Scientist: The target is cytochrome c from Nitratiruptor, possibly just one domain of it, and the binder is a nanobody.

Target sequence: MQIEMQKFAAGMELMQKGILYNCKECLDDGADRILKNIKVLEKVDVKHFLPESQKYAYKFAQKTAKLIEMYAKDAKEAFAKGNMEDVMNDHAQLLRQCNSCHMRIRGW

Starting nanobody: DVQLQASGGGSVQAGGSLRLSCVASQNISSSYITGWYRQVPGSQRERVALIYKDVSSYAGSVEGRFTISRDNAKNSIYLQMNNLKPEDSAVYYCRAVSSETYWGQGTQVTVSS

The predicted pose of the binder on its target:
């Protein structure tokens, strides 16, 4: 879990560099790292003995992973089309999803 | 190439409802990111709602009032707009994204107070 958050943060930093320096390779590399990392999380076998609170957290994590996938994919296309407003919105939403997950997991 | 046909706009009084439809010319799978944007003359087009697989997201100004949905069998995306306000008046465009971005031609929504 902590290692996956570090990989997410690295991807976010690359996307930010892509935005600030208008670097397509940076944006794509950052987004692709996030997409790769989230696919690993989607396939992680959850321990079959889960309390009710952890069961809810798993469903929340699945929804969050799909939102992250959506925003990362959209950001790559938006950047390719020069729609920087959408790129910035998608990047902000990725950060929002990370913060939302952090807050809920801490409440376990 | 995917062609998108938006419809369902019109004039309605504040507090009313409208349902926008967007029909694709070919099968748009759940792997497409689809959604609705709106534009008031003189402003940038703004994101209203997105749907991807079984998740959706909304602009804060419409959350709780608008609902985006998809019917894959009909190659259609919908925007149910409830409790409409004058500030919702705009041309609404549907969008679909995969390796390319496709836009509909837009449908006018006018909300009078």
């Amino acid at each position: 879990m902590q290692i996956e958050m570090q990989k997410f943060a690295a991807g976010m930093e690359l996307m930010q560099k892509g935005i600030l320096y208008n670097c397509k390779e940076c944006l794509d590399d950052g987004a692709d790292r996030i997409l790769k990392n989230i696919k690993v999380l989607e396939k992680v076998d959850v321990k079959h003995f889960l309390p009710e609170s952890q069961k809810y957290a798993y469903k929340f994590a699945q929804k969050t992973a799909k939102l992250i996938e959506m925003y990362a994919k959209d950001a790559k296309e938006a950047f390719a089309k020069g729609n920087m407003e959408d790129v910035m919105n998608d990047h902000a939403q990725l950060l929002r999803q990370c913060n939302s997950c952090h807050m809920r997991i801490r409440g376990w | 190439d995917v062609q998108l046909q938006a419809s369902g706009g019109g004039s309605v009084q504040a507090g009313g409802s409208l349902r926008l439809s967007c029909v694709a010319s070919q099968n748009i799978s759940s792997s497409y990111i689809t959604g609705w944007y709106r534009q008031v003359p003189g402003s940038q087009r703004e994101r209203v709602a997105l749907i991807y697989k079984d998740v959706s997201s909304y602009a804060g100004s419409v959350e709780g009032r608008f609902t985006i949905s998809r019917d894959n069998a009909k190659n259609s995306i919908y925007l149910q707009m409830n409790n409409l306000k004058p500030e919702d008046s705009a041309v609404y465009y549907c969008r679909a994204v995969s390796s390319e971005t496709y836009w509909g031609q837009g449908t006018q929504v006018t909300v009078s107070s």

Numbering sequentially along each chain, how does the nanobody sit?

Colleague: The structures and all effects on binding come from computation, not from measurement. The nanobody lies against a helical, largely charged surface. Its I33 in CDR1, with L50 and Y52 in CDR2, packs around target M70. Also in CDR2, V55 rests on target K63, K66 and L67, S57 hydrogen-bonds to Y71, and K53 and D54 form salt bridges with E69 and K66.

Framework R47 and CDR3 R95 pair with target D74 and D86. R47 also reaches D90, and framework Y37 hydrogen-bonds to D86. Further along CDR3, V97 and T101 meet target E77, while E100 pairs with target K81.

Scientist: What happens with Y52K and S57P in the nanobody's CDR2?

Colleague: Predicted binding is greatly reduced, and no reliable pose emerges. Y52 normally hydrogen-bonds to target E69 and K73 and packs against E69 and M70. Lysine lacks its ring, and proline lacks the hydroxyl that S57 offers target Y71. Either loss could matter, so the starting design remains the current lead.

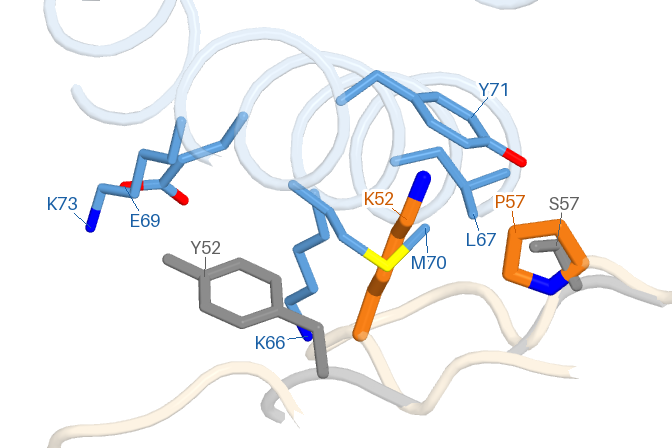
Y52K and S57P laid onto the earlier pose near target K66, E69, M70, Y71 and K73, with old side chains gray, new ones orange and target residues blue. Dashes in these pictures mark polar contacts in a single prediction; a bond that most other predictions lack is treated as absent in the text.

Scientist: And Y52F with S57R?

Colleague: That pair is also expected to hurt badly, leaving the pose uncertain. Phenylalanine keeps the ring but cannot hydrogen-bond to target E69 or K73, while arginine may crowd target Y71. This mutant cannot separate the two effects.

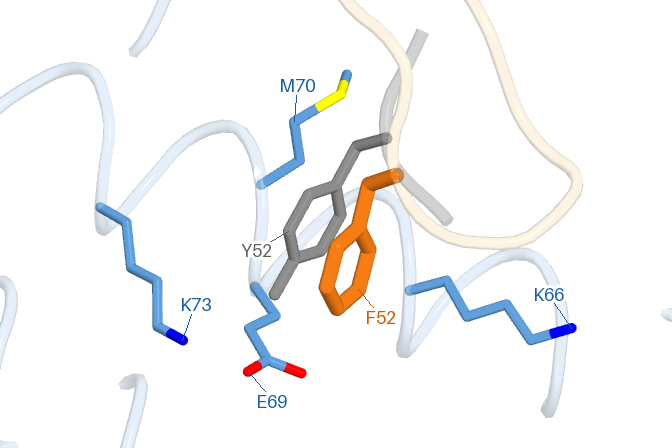
Y52F beside target K66, E69, M70 and K73.

Scientist: How about L50I in CDR2 together with S99G in CDR3?

Colleague: Predicted binding is reduced. Originally L50 packs against target M70 and S99 only grazes target E77. Isoleucine branches closer to the backbone and glycine adds flexibility, but without a dependable pose I can't blame either.

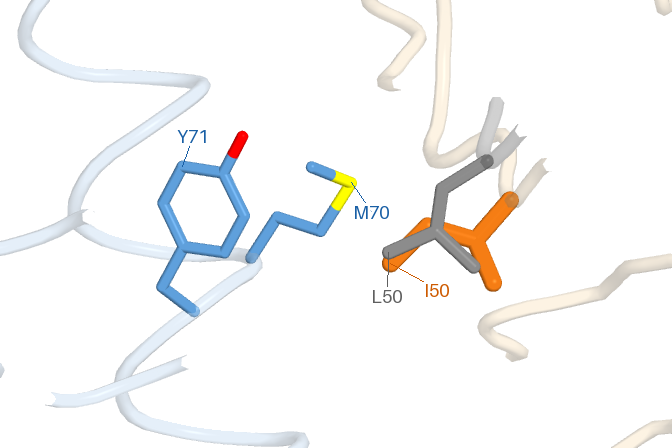
L50I near target M70 and Y71.

Scientist: What does L50F do alone?

Colleague: It is predicted to destabilize the complex, and the mutant has no convincing placement. Phenylalanine is hydrophobic like leucine, but its rigid ring may fit poorly in the space beside target M70.

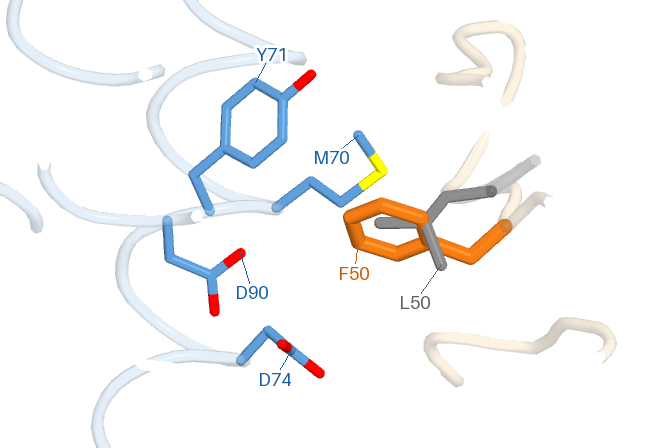
L50F with target M70, Y71, D74 and D90.

Scientist: Suppose CDR2 gets Y52L and V55T.

Colleague: Predicted binding is essentially unchanged, though the nanobody sits differently. L52 lacks tyrosine's hydrogen bonds and packs against target M70, Y71 and D74. T55 just brushes M70, whereas valine lay against target K63, K66 and L67. The new arrangement offers no advantage, so the starting design stays.

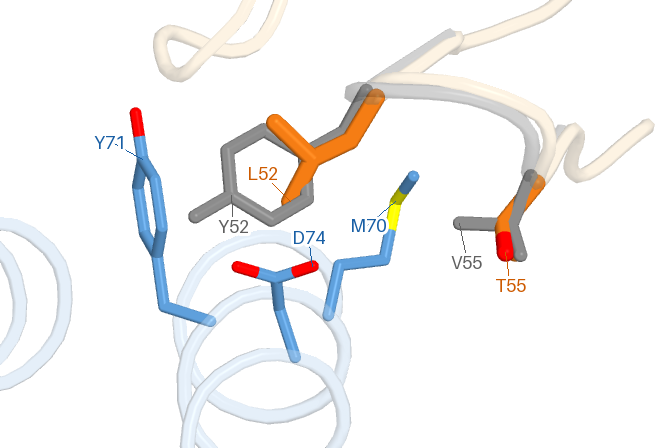
Y52L and V55T, with the old binder laid onto the new pose near target M70, Y71 and D74.

Scientist: What about V97I in CDR3?

Colleague: It is expected to hurt considerably. V97 packs against target E77, and with isoleucine the pose is unresolved. The mutation adds only one carbon, which suggests little spare room there.

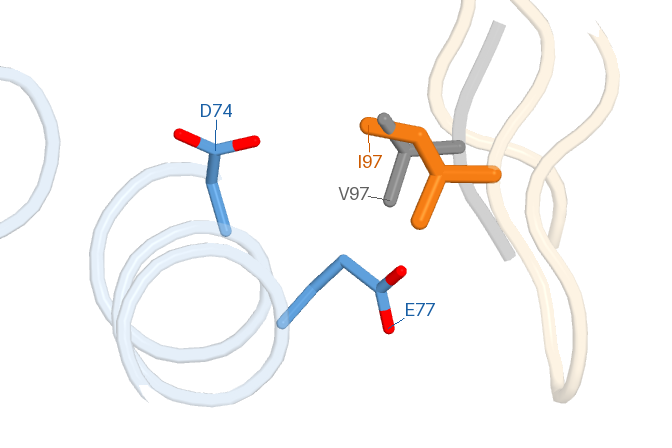
V97I beside target D74 and E77.

Scientist: And T101H, in the same loop?

Colleague: Predicted binding is sharply reduced. T101 packs against target E77 and hydrogen-bonds to it through both backbone and side chain. Histidine's ring may be unable to reproduce that geometry, though there is no trustworthy pose to show it.

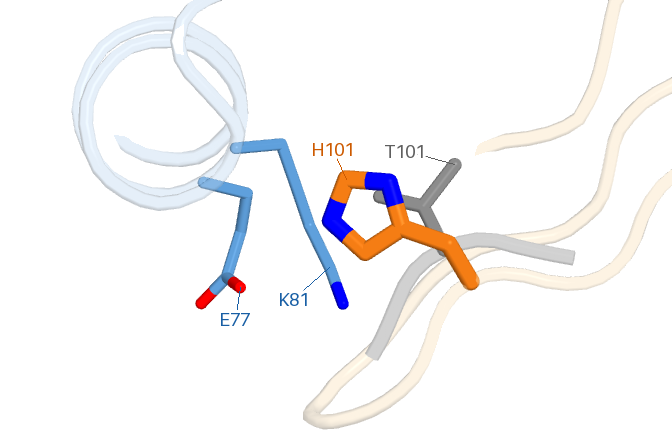
T101H near target E77 and K81.

Scientist: How does S57L fare by itself?

Colleague: It is predicted to destabilize the complex severely, with no settled pose. Leucine adds bulk and cannot make serine's hydrogen bond to target Y71. Since the proline and arginine mutants also fare poorly, I infer that a small polar residue suits this spot.

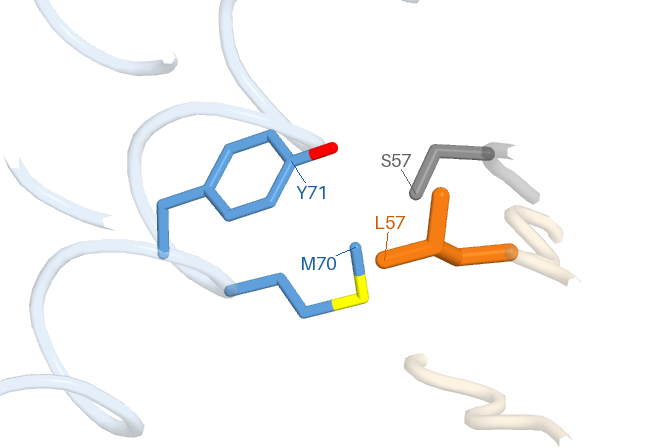
S57L next to target M70 and Y71.

Scientist: What if S99G is combined with T101L?

Colleague: Predicted binding is improved, and this mutant becomes the current lead. Where serine hardly reached target E77, G99 makes a backbone hydrogen bond to it. L101 gives up threonine's bonds to E77 and packs against target K81, whose long hydrocarbon stem can suit leucine. Nanobody E100 loses its salt bridge to K81. The exchange looks favorable overall, but neither mutation can take the credit alone.

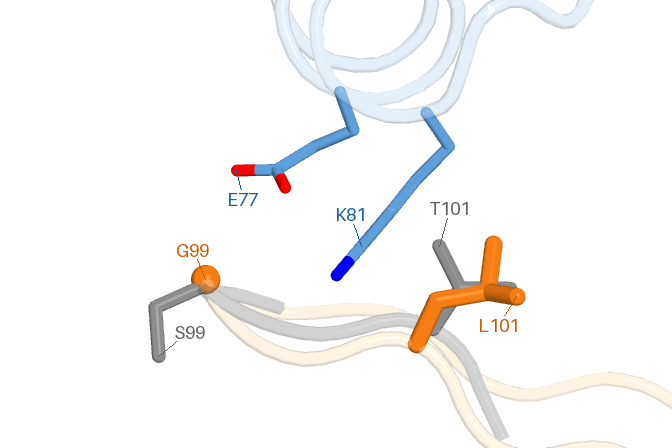
T101L and S99G with target E77 and K81.

Scientist: From that lead, what does G99Y do?

Colleague: It is expected to hurt a great deal. The backbone hydrogen bond to target E77 disappears, and tyrosine makes only glancing contact there. Glycine may allow a loop shape that larger residues resist.

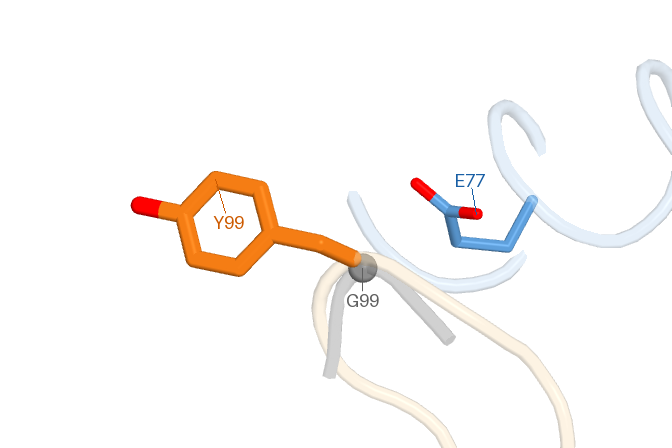
G99Y near target E77.

Scientist: And Y52L on its own, in the current lead?

Colleague: Predicted binding is strongly reduced, and the pose becomes unreliable. Leucine cannot keep tyrosine's hydrogen bonds to target E69 and K73, and it changes the shape presented to M70. The earlier, neutral Y52L mutant had V55T, the original CDR3 and another pose, so that tolerance seems to depend on context.

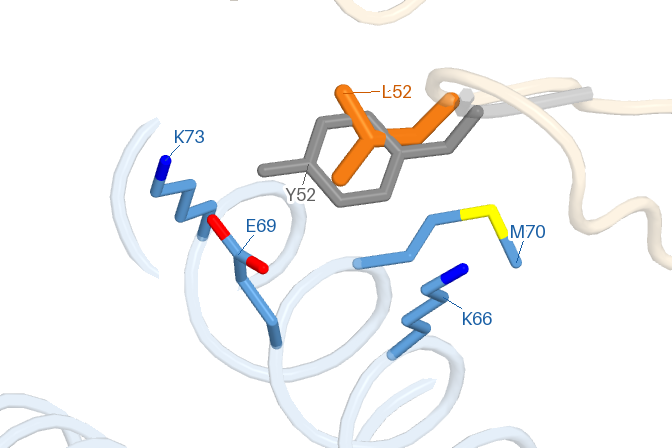
Y52L among target K66, E69, M70 and K73.

Scientist: What is the effect of G99V?

Colleague: It is predicted to destabilize the complex, though less than tyrosine. Valine likewise loses the backbone hydrogen bond and only skims target E77. Its branched side chain restricts the backbone, which fits the idea that this loop benefits from glycine's freedom.

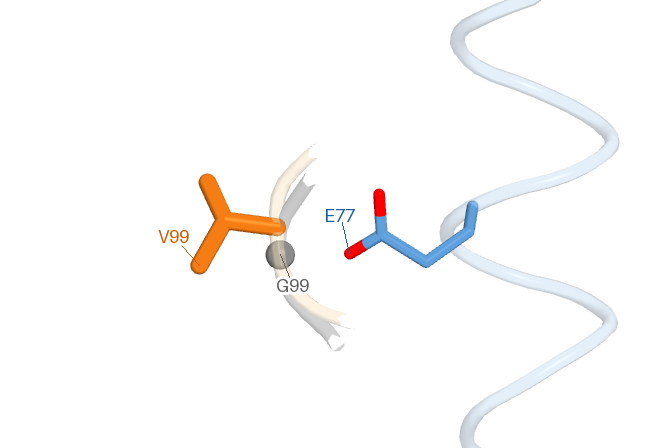
G99V beside target E77.

Scientist: What about S31D in CDR1?

Colleague: That is expected to help, and it joins S99G and T101L in the current lead. Neither serine nor aspartate has a lasting contact with the target, so contacts don't explain the gain. An effect on loop shape or overall charge is possible, but speculative.

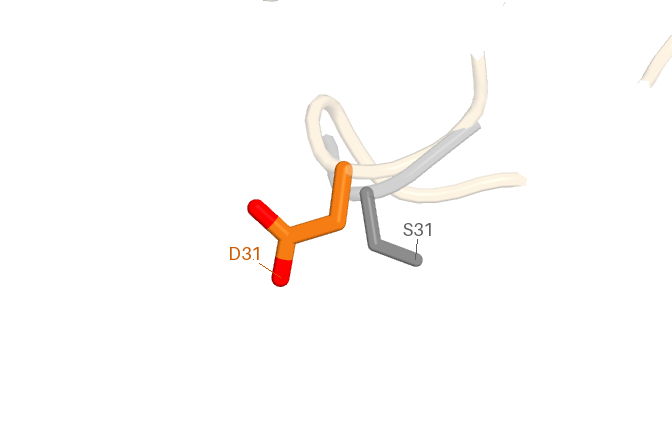
S31D, with no target residue close enough to be drawn.

Scientist: With D31 in place, how does G99F do?

Colleague: Predicted binding is much reduced, with no clear pose. In this lead G99 only grazes target E77, so a lost hydrogen bond is an incomplete explanation. More likely the loop accommodates a large side chain poorly, as with tyrosine.

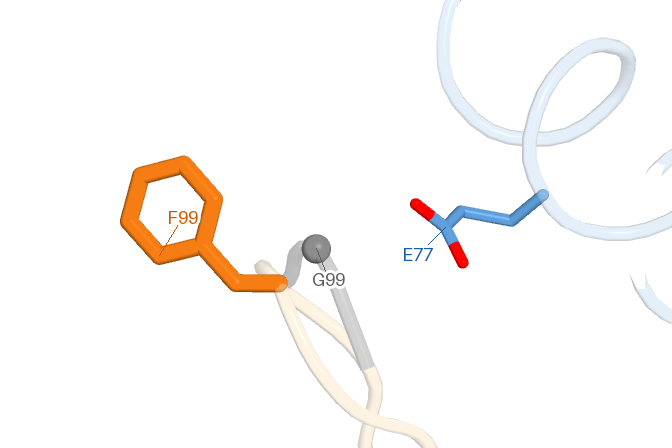
G99F near target E77.

Scientist: And L50I as a single mutation?

Colleague: It is expected to hurt substantially. Yet isoleucine still packs against target M70, while nanobody S57 gains packing against Y71 and G99 regains its backbone bond to E77. Those contacts don't account for the loss. Leucine's particular shape may matter, since phenylalanine is also unfavorable here.

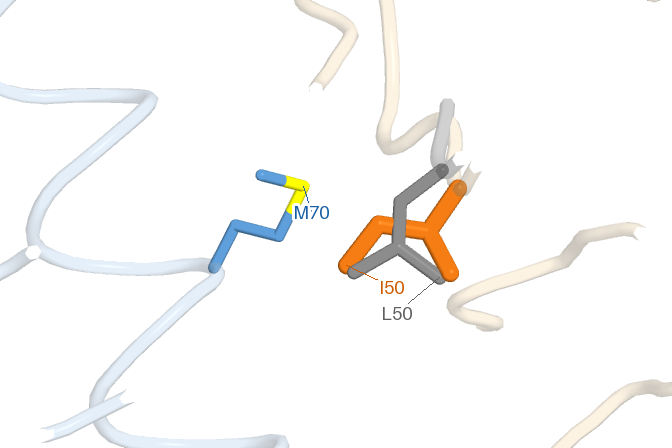
L50I against target M70.

Scientist: What happens with S98K in CDR3?

Colleague: It is predicted to stabilize the complex, so it is carried forward. Neither the old nor the new side chain holds a steady target contact. Lysine might be drawn from a distance toward the target's acidic residues, but no salt bridge supports that guess.

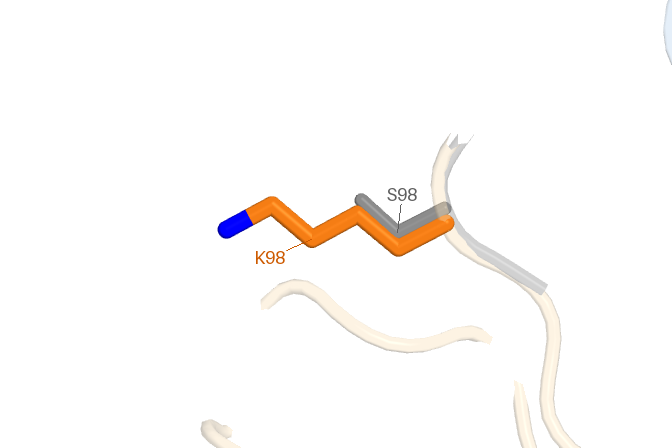
S98K, with no target residue near enough to be drawn.

Scientist: Which design comes out best overall?

Colleague: The one carrying S31D, S98K, S99G and T101L. Its predicted binding is greatly improved over the start, with moderate confidence in the modelled interface.

Final nanobody: DVQLQASGGGSVQAGGSLRLSCVASQNISSDYITGWYRQVPGSQRERVALIYKDVSSYAGSVEGRFTISRDNAKNSIYLQMNNLKPEDSAVYYCRAVKGELYWGQGTQVTVSS

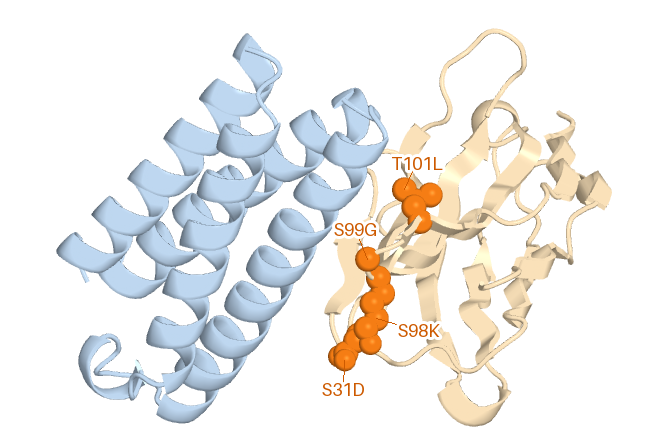
The whole final complex, with the target pale blue, the binder pale orange and side chains that differ from the start as orange spheres.

Scientist: So what does this target want from a binder?

Colleague: The predictions favor hydrophobic packing around target M70, surrounded by matched polar partners. On the nanobody, that means I33, leucine at 50, and tyrosine at 52, whose ring packs while its hydroxyl can hydrogen-bond. Small, polar S57 suits target Y71, and V55 covers target K63, K66 and L67.

Nanobody R47 and R95 supply positive charge to the target's D74, D86 and D90 cluster, with Y37 alongside, while K53 and D54 complement target E69 and K66. These pairings persist in the final model, although no mutant tests them directly.

In CDR3, the predictions favor valine at 97 against target E77, and glycine at 99 together with leucine at 101, which packs against target K81. D31 and K98 are expected to help without steady contacts. The changes to avoid are added bulk at 57, 97 or 99, histidine at 101, and replacing L50 or Y52, even with something chemically similar.